The target is YdfB, an uncharacterized N-acetyltransferase from Bacillus subtilis.

Target sequence: MSVLQELTKKKYSSLKTMFDDKYCPTFVYSILDQTIPGAVYADDQTFPKSFFIGTESGIYFIAGDQGNRDFHDFIAGYYEEQVKSSKRFTLFSSSDTWDSVLKPILKDDLNQMRRAAFSYQPKSFKKTLQLPKGLVLKRIDEDIISHSTAFNSAYYEEYWNSVSQFASKGFGFAVLHGNHVVSECTSIFLGHNRAEMDIYTLEEYRGLGLAYCVANRFIAFCMENGIVPSWDCDICNNSSIALAAKLGFKTVTEYTIYYSG

Starting nanobody, numbered sequentially along its chain: QVQLQESGGGLVQAGGSLRLSCTTSGLTGRINILSWFRQAPGEEREFVGAINTNTGFTDYADSVKGRFTISRDNAKNTFYLQMNSLKTEDTAVYYCAAPVIGSLGSEARAAYWGQGTQVTVSS

Modelled complex:
């Protein structure tokens, strides 16, 4: 009766109203929209109260009733198996109140990262037209992915299951210097009309405003298509916070993630 | 502390084979993606291929597809780049690289890079 079960996928759409958008990561909605593969475990098929939701890439979200001991035992066992197999375990929660539950049941020293979630202010949008001479901005396609340092085919296989799934459902933009991809902004996750941004600029091309240009183009695409751009980062990442503010994002909340290490 | 170290470079005749190694430390359970790059003198760094460390999925640049293969040893800290049917245009310094694992979304991605190993293909 408190044994965790994988929910059938036909339950997913109704679950979207059970989570607070402010605290629910985009990858959870990607799973519930069935845009990417994943699993939803719950304490009951009909009236679930506790949830453990995960991607195949080792990213998880925990929510709901914090007092379910069978749920705690399931999470502890799952964590131990992932660590034993040297697999990624990164855990988001629906609130910081999970800290007192998680710390006792996750037996090893946990690594923690304090993060900020940002909300985009649409009235702050400023269209930019300037790239340095010799650089070209393009929408990410399969050719760009095959030449990318950070957001290559293995990246999209991990987060989207395939390059073709990303090409069909996702989007992103890149700055090129000749045939080289030098700066990119992509959707790491897309769900519930929210696109979470991921950004990388080659070290030797930093300080030229390229991340701003490519991120601004990403935001423009979001606005043209009724998509909400989403920004989250480590609170210690001053350059990311500064870029977010420059683009028109404002901090909404802070939260902790836990990861094996 | 995270470290990547390439080895196995050297001089080889065109048509020959060479296997490079990338030894990793401090990354157990933290690497999702390992990538190989190369840089010829006076050229920009070029993507060679990548492996997803969880699934074993691989992909390669068109210039090396069918000739190069990425693999991982079962003791789990070494990745290989097997290079067959080598051409003079494959001459370069070869690097392995890994992104930081445990970070997500709009955070700056730090990549760990090895020091590189020289491959020279003579005609």
């Amino acid at each position: 009766m408190s044994v965790l079960q994988e929910l059938t996928k036909k339950k997913y759409s109704s679950l979207k109203t059970m989570f607070d958008d402010k605290y629910c990561p985009t990858f959870v909605y990607s799973i519930l929209d069935q845009t990417i593969p994943g699993a939803v475990y719950a304490d009951d098929q009909t009236f679930p109260k506790s949830f453990f939701i995960g991607t195949e890439s080792g990213i998880y979200f925990i929510a709901g009733d914090q007092g379910n001991r069978d749920f705690h035992d399931f999470i502890a066992g799952y964590y131990e198996e992932q660590v034993k197999s040297s697999k990624r375990f990164t855990l988001f929660s629906s609130s910081d109140t999970w800290d007192s539950v998680l710390k006792p049941i996750l037996k090893d020293d946990l690594n923690q990262m304090r993060r900020a979630a940002f909300s985009y202010q649409p009235k702050s949008f400023k269209k930019t037209l300037q790239l340095p001479k010799g650089l070209v901005l393009k929408r990410i396609d399969e050719d760009i992915i095959s030449h990318s340092t950070a957001f290559n085919s293995a990246y999209y296989e991990e987060y989207w299951n395939s390059v073709s799934q990303f090409a069909s459902k996702g989007f992103g933009f890149a700055v090129l210097h000749g045939n080289h991809v030098v700066s990119e902004c992509t959707s790491i996750f897309l769900g519930h009309n929210r696109a979470e941004m991921d950004i990388y600029t080659l070290e030797e091309y930093r300080g030229l405003g390229l991340a701003y240009c490519v991120a601004n183009r990403f935001i423009a695409f979001c606005m043209e298509n009724g998509i909400v751009p989403s920004w989250d980062c480590d609170i210690c990442n001053n350059s990311s916070i500064a870029l977010a503010a420059k683009l028109g994002f404002k901090t909404v909340t802070e939260y902790t993630i836990y990861y094996s290490g | 502390q995270v470290q990547l170290q390439e080895s196995g470079g050297g001089l080889v005749q065109a048509g020959g084979s060479l296997r490079l190694s990338c030894t990793t430390s401090g990354l157990t359970g933290r690497i999702n993606i390992l990538s190989w790059f190369r840089q010829a003198p006076g050229e920009e760094r070029e993507f060679v291929g990548a492996i997803n460390t969880n699934t074993g999925f691989t992909d390669y640049a068109d210039s090396v597809k069918g000739r190069f293969t990425i693999s991982r040893d079962n003791a789990k800290n070494t990745f290989y780049l097997q290079m067959n049917s080598l051409k003079t245009e494959d001459t370069a310094v070869y690097y392995c690289a890994a992104p930081v694992i445990g970070s997500l979304g709009s955070e700056a991605r730090a990549a760990y890079w090895g020091q590189g190993t020289q491959v020279t293909v003579s005609s």

All structures and binding effects described here are predictions, and none has been measured.

## Step 1

Q: What does A50N+N52H+A108H do to the starting nanobody?

A: Predicted binding is far weaker, so the starting design remains the parent. Binder N52 in CDR2 hydrogen-bonds to target E157, while A50 and A108 only graze the target. Larger side chains may crowd these sites, but the variant has no reliable pose to show it.

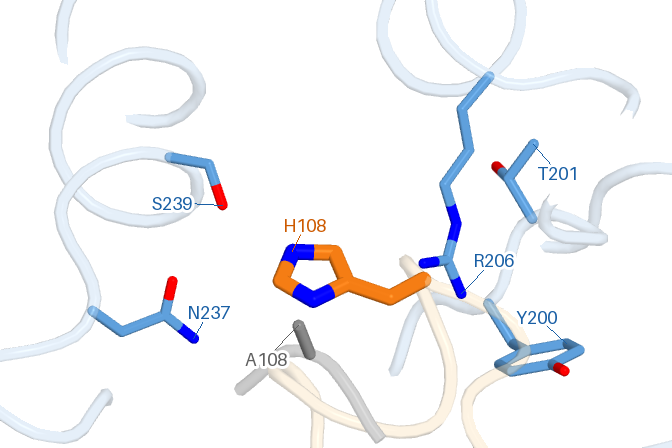
A108H laid onto the parent's pose near target Y200, R206 and N237, with the old side chain gray, the new one orange and target residues blue. Dashes in these pictures mark polar contacts in a single prediction; the text goes by what most predictions agree on, which may be fewer bonds.

## Step 2

Q: How does I33F+F57Y+L104I compare with the parent?

A: Predicted binding is about the same, and the parent stays. Binder F33 keeps the packing against target A154 and Y155 and adds E158 and Y159. However, Y57 loses target S153 and A154, and I104 loses target I59. The N52 hydrogen bond to target E157 and the R109 salt bridge to target D198 also disappear, so gains and losses may cancel.

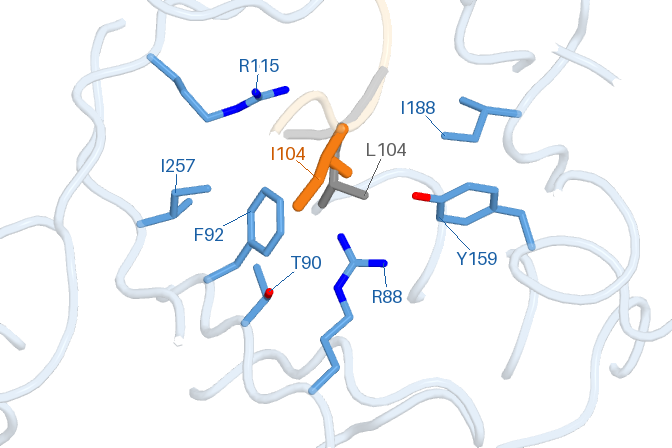
L104I beside target T90, F92 and R115.

## Step 3

Q: What happens with G29P+I33V+G105D?

A: The variant is predicted to bind worse and is dropped. Valine shortens a side chain resting on target A154 and Y155, and aspartate brings negative charge near target E196, D198 and D232. Repulsion is plausible, though the new contacts are uncertain.

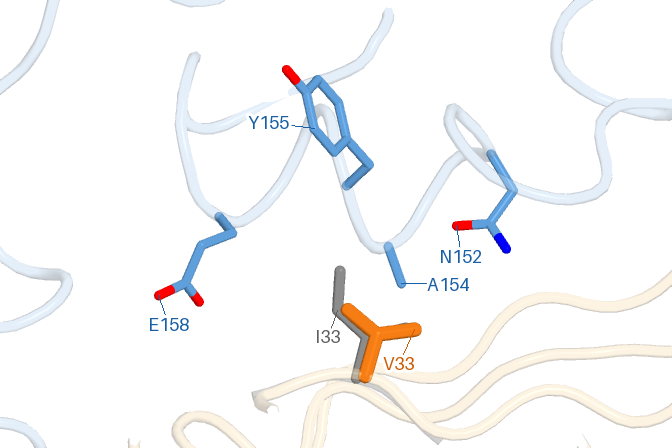
I33V near target A154, Y155 and E158.

## Step 4

Q: How does G29K+N32G+G105R fare?

A: It is computed to be strongly unfavorable. Glycine removes the binder N32 side chain that hydrogen-bonds to target E158. Arginine at 105 would complement the nearby target acids in charge, but may be too large. No dependable pose emerges.

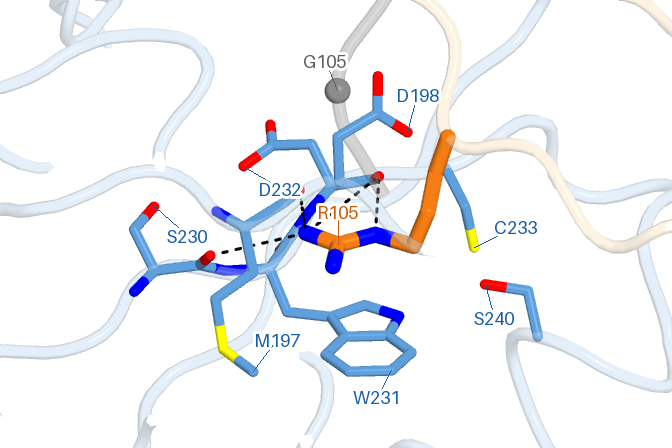
G105R among target M197, D198 and D232.

## Step 5

Q: What is the effect of N32Q+N52S+S103N?

A: Predicted binding is essentially unchanged, so the parent is kept. Binder Q32 leaves target E158 to lie against target R88, while S52 hydrogen-bonds to E158 instead of E157. N103 makes no lasting contact where serine only brushed R88. The rearranged contacts appear roughly equivalent.

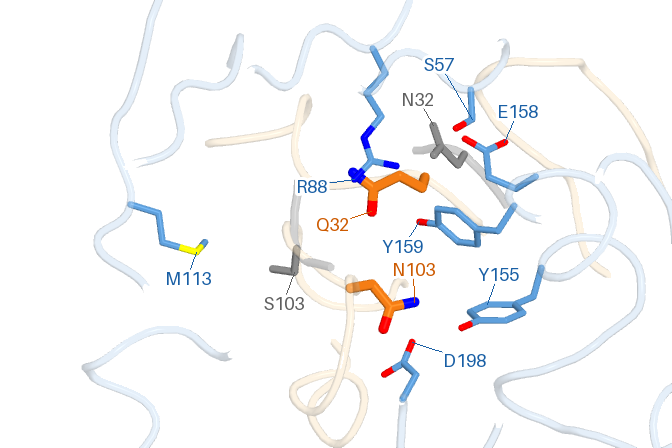
N32Q and S103N with target R88, E158 and Y159.

## Step 6

Q: What follows from S35A+D59K+G105T?

A: Predicted binding is much weaker, and the variant cannot be placed reliably. Alanine removes the hydroxyl that bonds to target N152, lysine replaces the carboxylate that bonds to target S153, and threonine adds a branch at G105. Any of these could contribute.

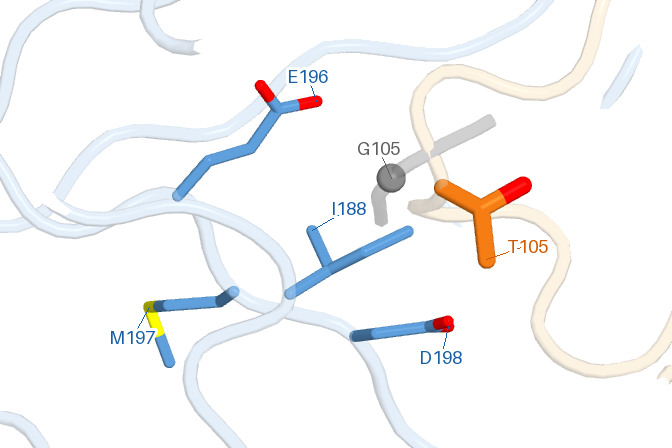
G105T near target I188, E196 and D198.

## Step 7

Q: How does the nanobody respond to G29E+G105H+A108P?

A: It is predicted to bind worse. The original residues make only light contact and the new pose is uncertain, so contacts explain little. Losing a glycine and gaining a proline may restrict the shape of CDR3.

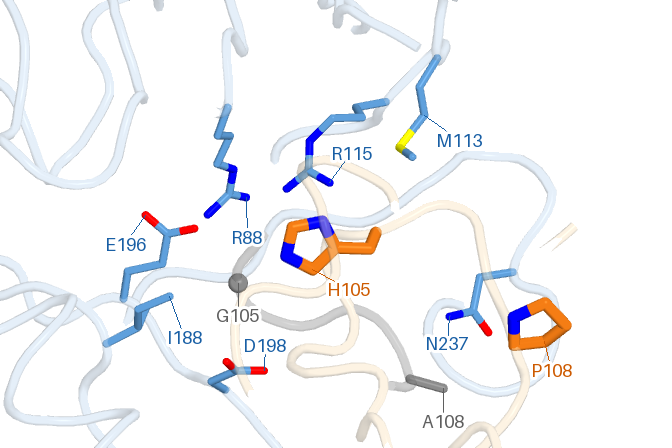
G105H and A108P laid onto the parent's pose near target R115, D198 and N237.

## Step 8

Q: What does R30T+N52R+L104F do?

A: The combination is computed to be highly unfavorable. In the parent, N52 bonds to target E157 and L104 nestles against target I59 and F92. Arginine and phenylalanine seem chemically suitable but may be too bulky, an inference with no trustworthy pose behind it.

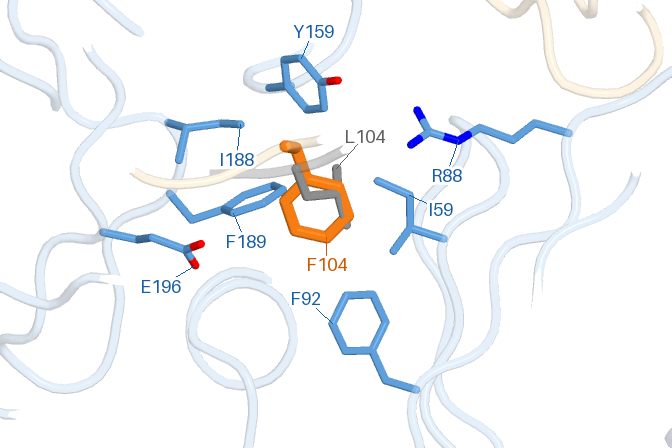
L104F beside target I59, F92 and F189.

## Step 9

Q: What comes of A50R+S106G+A111I?

A: The variant is predicted to bind far worse, with its placement unresolved. Glycine removes the binder S106 side chain, which contacts target M197 and W231. Meanwhile, large residues replace alanines near target N152 and Y200, so crowding could matter as much as lost contact.

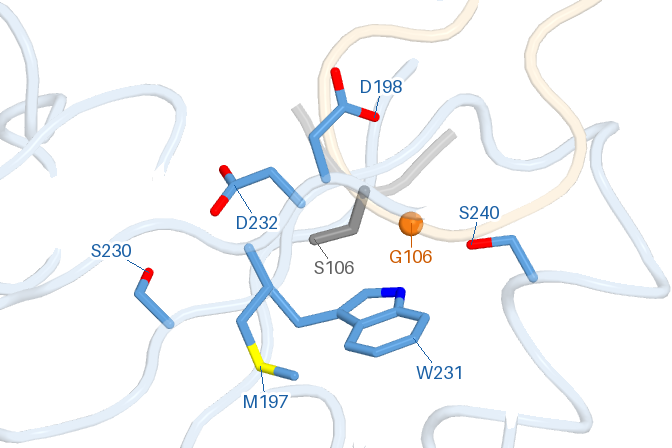
S106G with target M197, W231 and D232.

## Step 10

Q: How does R30K+F57H+G105S compare?

A: Predicted binding is far weaker, and no clear pose is found. Histidine puts a more polar ring where binder F57 covers target S153, A154 and E157. Even the small serine at 105 accompanies a loss, suggesting a need for glycine, although these steps do not isolate that position.

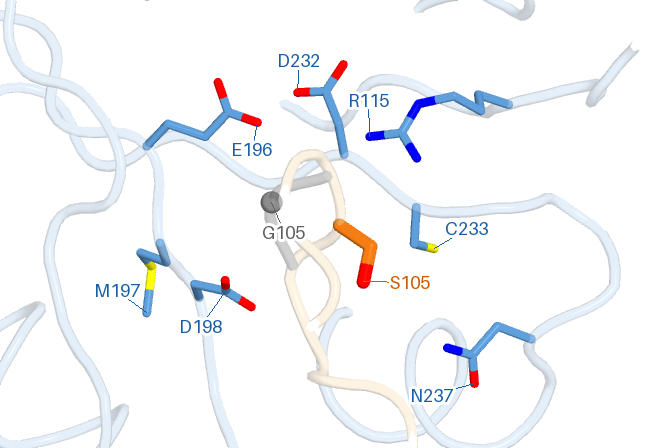
G105S near target E196, D198 and D232.

## Step 11

Q: What happens with N52H+S106L+R109S?

A: It is computed to be very unfavorable. The mutations replace side chains that hydrogen-bond to target E157, hydrogen-bond to the backbone of target M197, and form a salt bridge with target D198. The new contacts are unknown, and the loss cannot be assigned to one mutation.

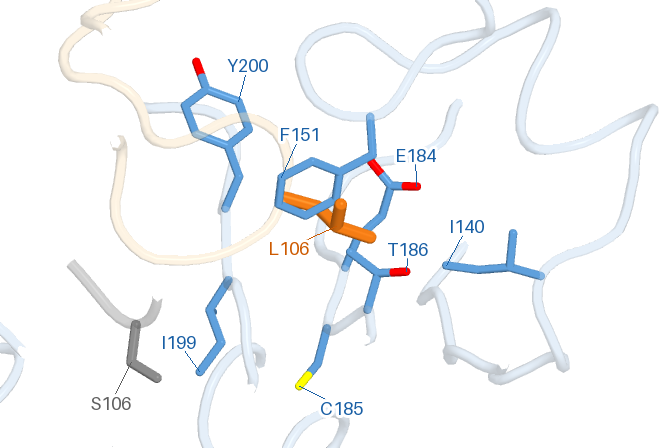
S106L laid onto the parent's pose near target F151, I199 and Y200.

## Step 12

Q: What is the effect of N32L+I33F+F57Y?

A: Predicted binding is far stronger, and this variant becomes the parent. Binder F33 spreads across target A154, Y155, E158 and Y159, where isoleucine reached only A154 and Y155. Its broad ring seems to suit this helical surface. Y57 preserves the packing on target S153, A154 and E157, while L32 gives up the hydrogen bond to target E158 and makes only glancing contact.

Elsewhere, binder N52 gains hydrogen bonds to target E158 and the A154 backbone, N54 settles against target R88, and F47 loses target N152. Step 2 also carries I33F+F57Y without a gain, so the difference lies in adding N32L, keeping L104, or both. Perhaps leucine at 32 frees E158 to engage CDR2.

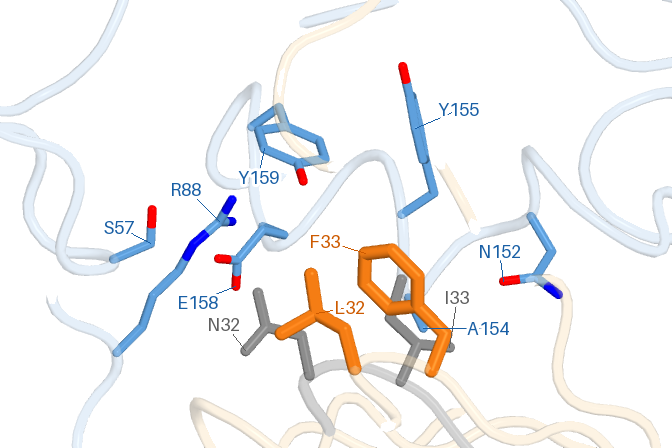
I33F and N32L with target R88, Y155, E158 and Y159.

## Step 13

Q: How does N52R+S106N+A110Q fare against this parent?

A: It is predicted to bind much worse and is dropped. Binder N52 now bonds to target E157, E158 and the A154 backbone, a compact arrangement that a long arginine probably cannot reproduce. Both CDR3 mutations also add bulk, and the resulting pose is uncertain.

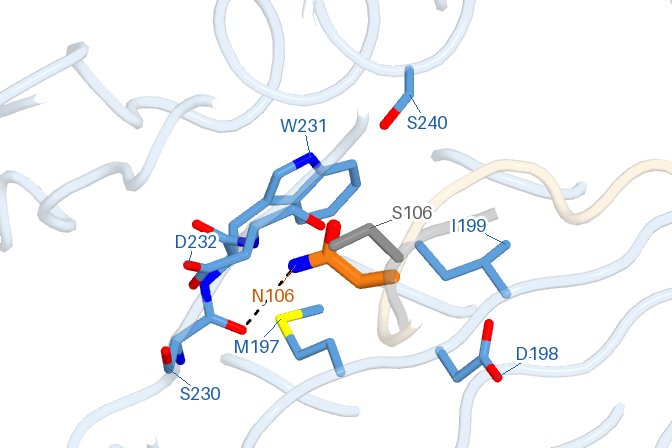
S106N among target M197, D198 and W231.

## Step 14

Q: What does T55R+Y57D+L104W do?

A: Predicted binding is far weaker, with no reliable placement. Binder T55 hydrogen-bonds to target E157, and Y57 lies against the same residue. Aspartate replaces that ring with a charge that could repel E157, while tryptophan may overfill the space by target I59 and F92.

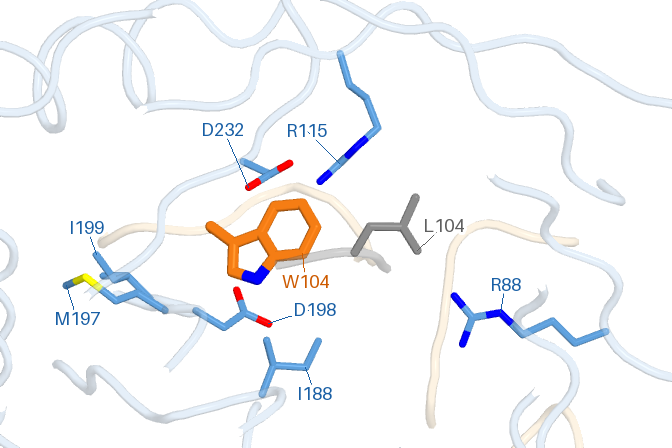
L104W laid onto the parent's pose near target R88, R115 and I188.

## Step 15

Q: What follows from Y57R+S103T+L104F?

A: The set is computed to be strongly unfavorable. Arginine removes the aromatic cover over target S153, A154 and E157, and phenylalanine again enlarges binder position 104. With the new contacts unresolved, this only suggests that a ring suits 57 and an aliphatic side chain suits 104.

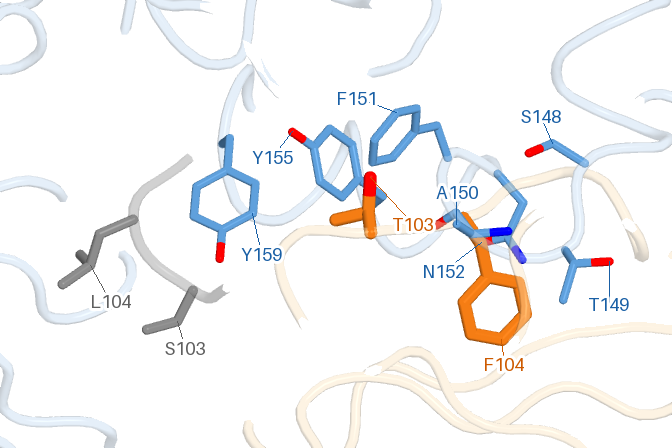
L104F and S103T laid onto the parent's pose near target F151, Y155 and Y159.

## Step 16

Q: How does N54Q+D59N+I101D compare?

A: The variant is predicted to bind far worse and lacks a dependable pose. Binder N54 hydrogen-bonds to target E158 and the backbones of target S57 and R88, so an extra methylene could spoil the spacing. D59N alters the partner of target S153. Binder I101 has no persistent target contact, but a charge there might disturb CDR3.

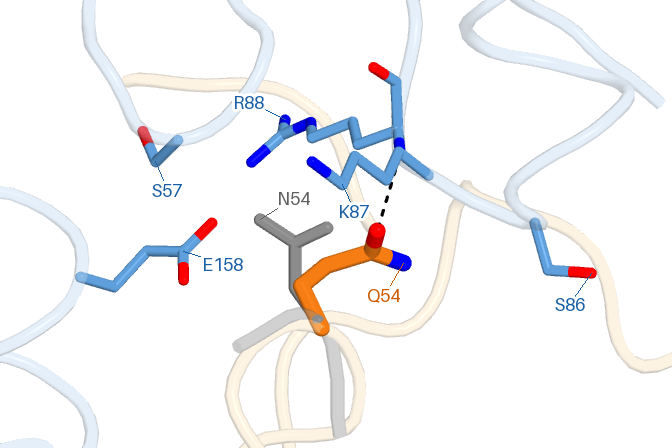
N54Q beside target S57, R88 and E158.

## Step 17

Q: What happens with S103G+L104I+S106L?

A: Predicted binding is far stronger, and all three mutations are kept. Binder L106 trades serine's contacts with target M197, W231 and D232 for packing on A150, F151 and Y200, a nonpolar patch that plausibly suits leucine. Its backbone still bonds to target D198. I104 keeps target F92 and exchanges I59 for F189, while its backbone bonding moves from target R115 to R88 and Y159.

The binder G103 backbone also bonds to target R88, where serine merely skimmed Y159. Elsewhere, binder G102 and E107 gain backbone bonds to target R115 and N237, respectively, and F47 regains target N152. Glycine may let the loop reseat itself. S106L accompanies a large predicted loss in step 11 and L104I no change in step 2, so the credit belongs to the combination.

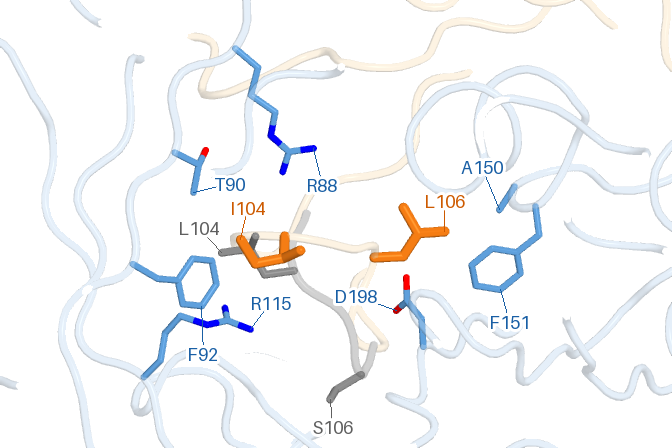
L104I and S106L with target R88, F92, A150 and F151.

## The resulting design

The best design overall combines steps 12 and 17, carrying N32L+I33F+F57Y+S103G+L104I+S106L, and is predicted to bind far better than the start.

Final sequence: QVQLQESGGGLVQAGGSLRLSCTTSGLTGRILFLSWFRQAPGEEREFVGAINTNTGYTDYADSVKGRFTISRDNAKNTFYLQMNSLKTEDTAVYYCAAPVIGGIGLEARAAYWGQGTQVTVSS

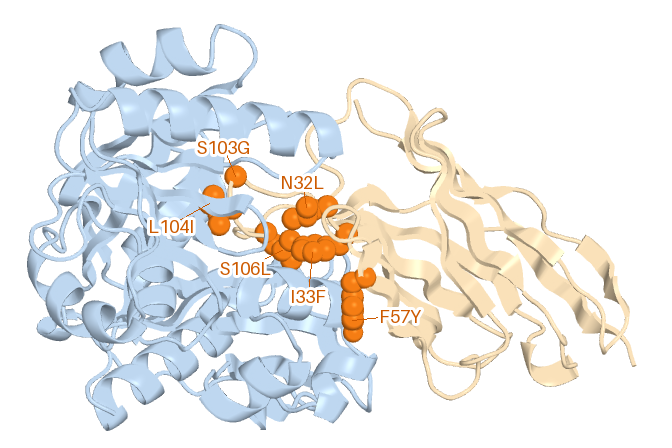
The whole final complex, with the target pale blue, the binder pale orange and side chains that differ from the start as orange spheres.

## What the predictions favor

Along target residues 152 to 159, the predictions favor aromatic packing surrounded by short polar side chains. Binder F33 and Y57 supply the rings, while S35, N52, N54, T55 and D59 hydrogen-bond to the surface formed by target N152, S153, E157 and E158. Binder position 32 need not form a hydrogen bond. Framework residues F37, F47 and W113 add packing against target T149 and N152.

In CDR3, the favored pattern is glycine-rich with branched aliphatic side chains: I104 against target F92 and F189, and L106 against target A150, F151 and Y200. The loop's backbone supplies much of the hydrogen bonding, supported by salt bridges from binder E107 to target R115 and from binder R109 to target D234.

The predictions argue against replacing binder G105, putting aromatic rings at 104, placing histidine or arginine at 52, or introducing charge at 57. Positive charge near the target's acids is not enough by itself. Because every step combines mutations, these cautions describe patterns across variants, with the best predicted binding coming from side chains that fit in size and preserve the CDR2 hydrogen bonds.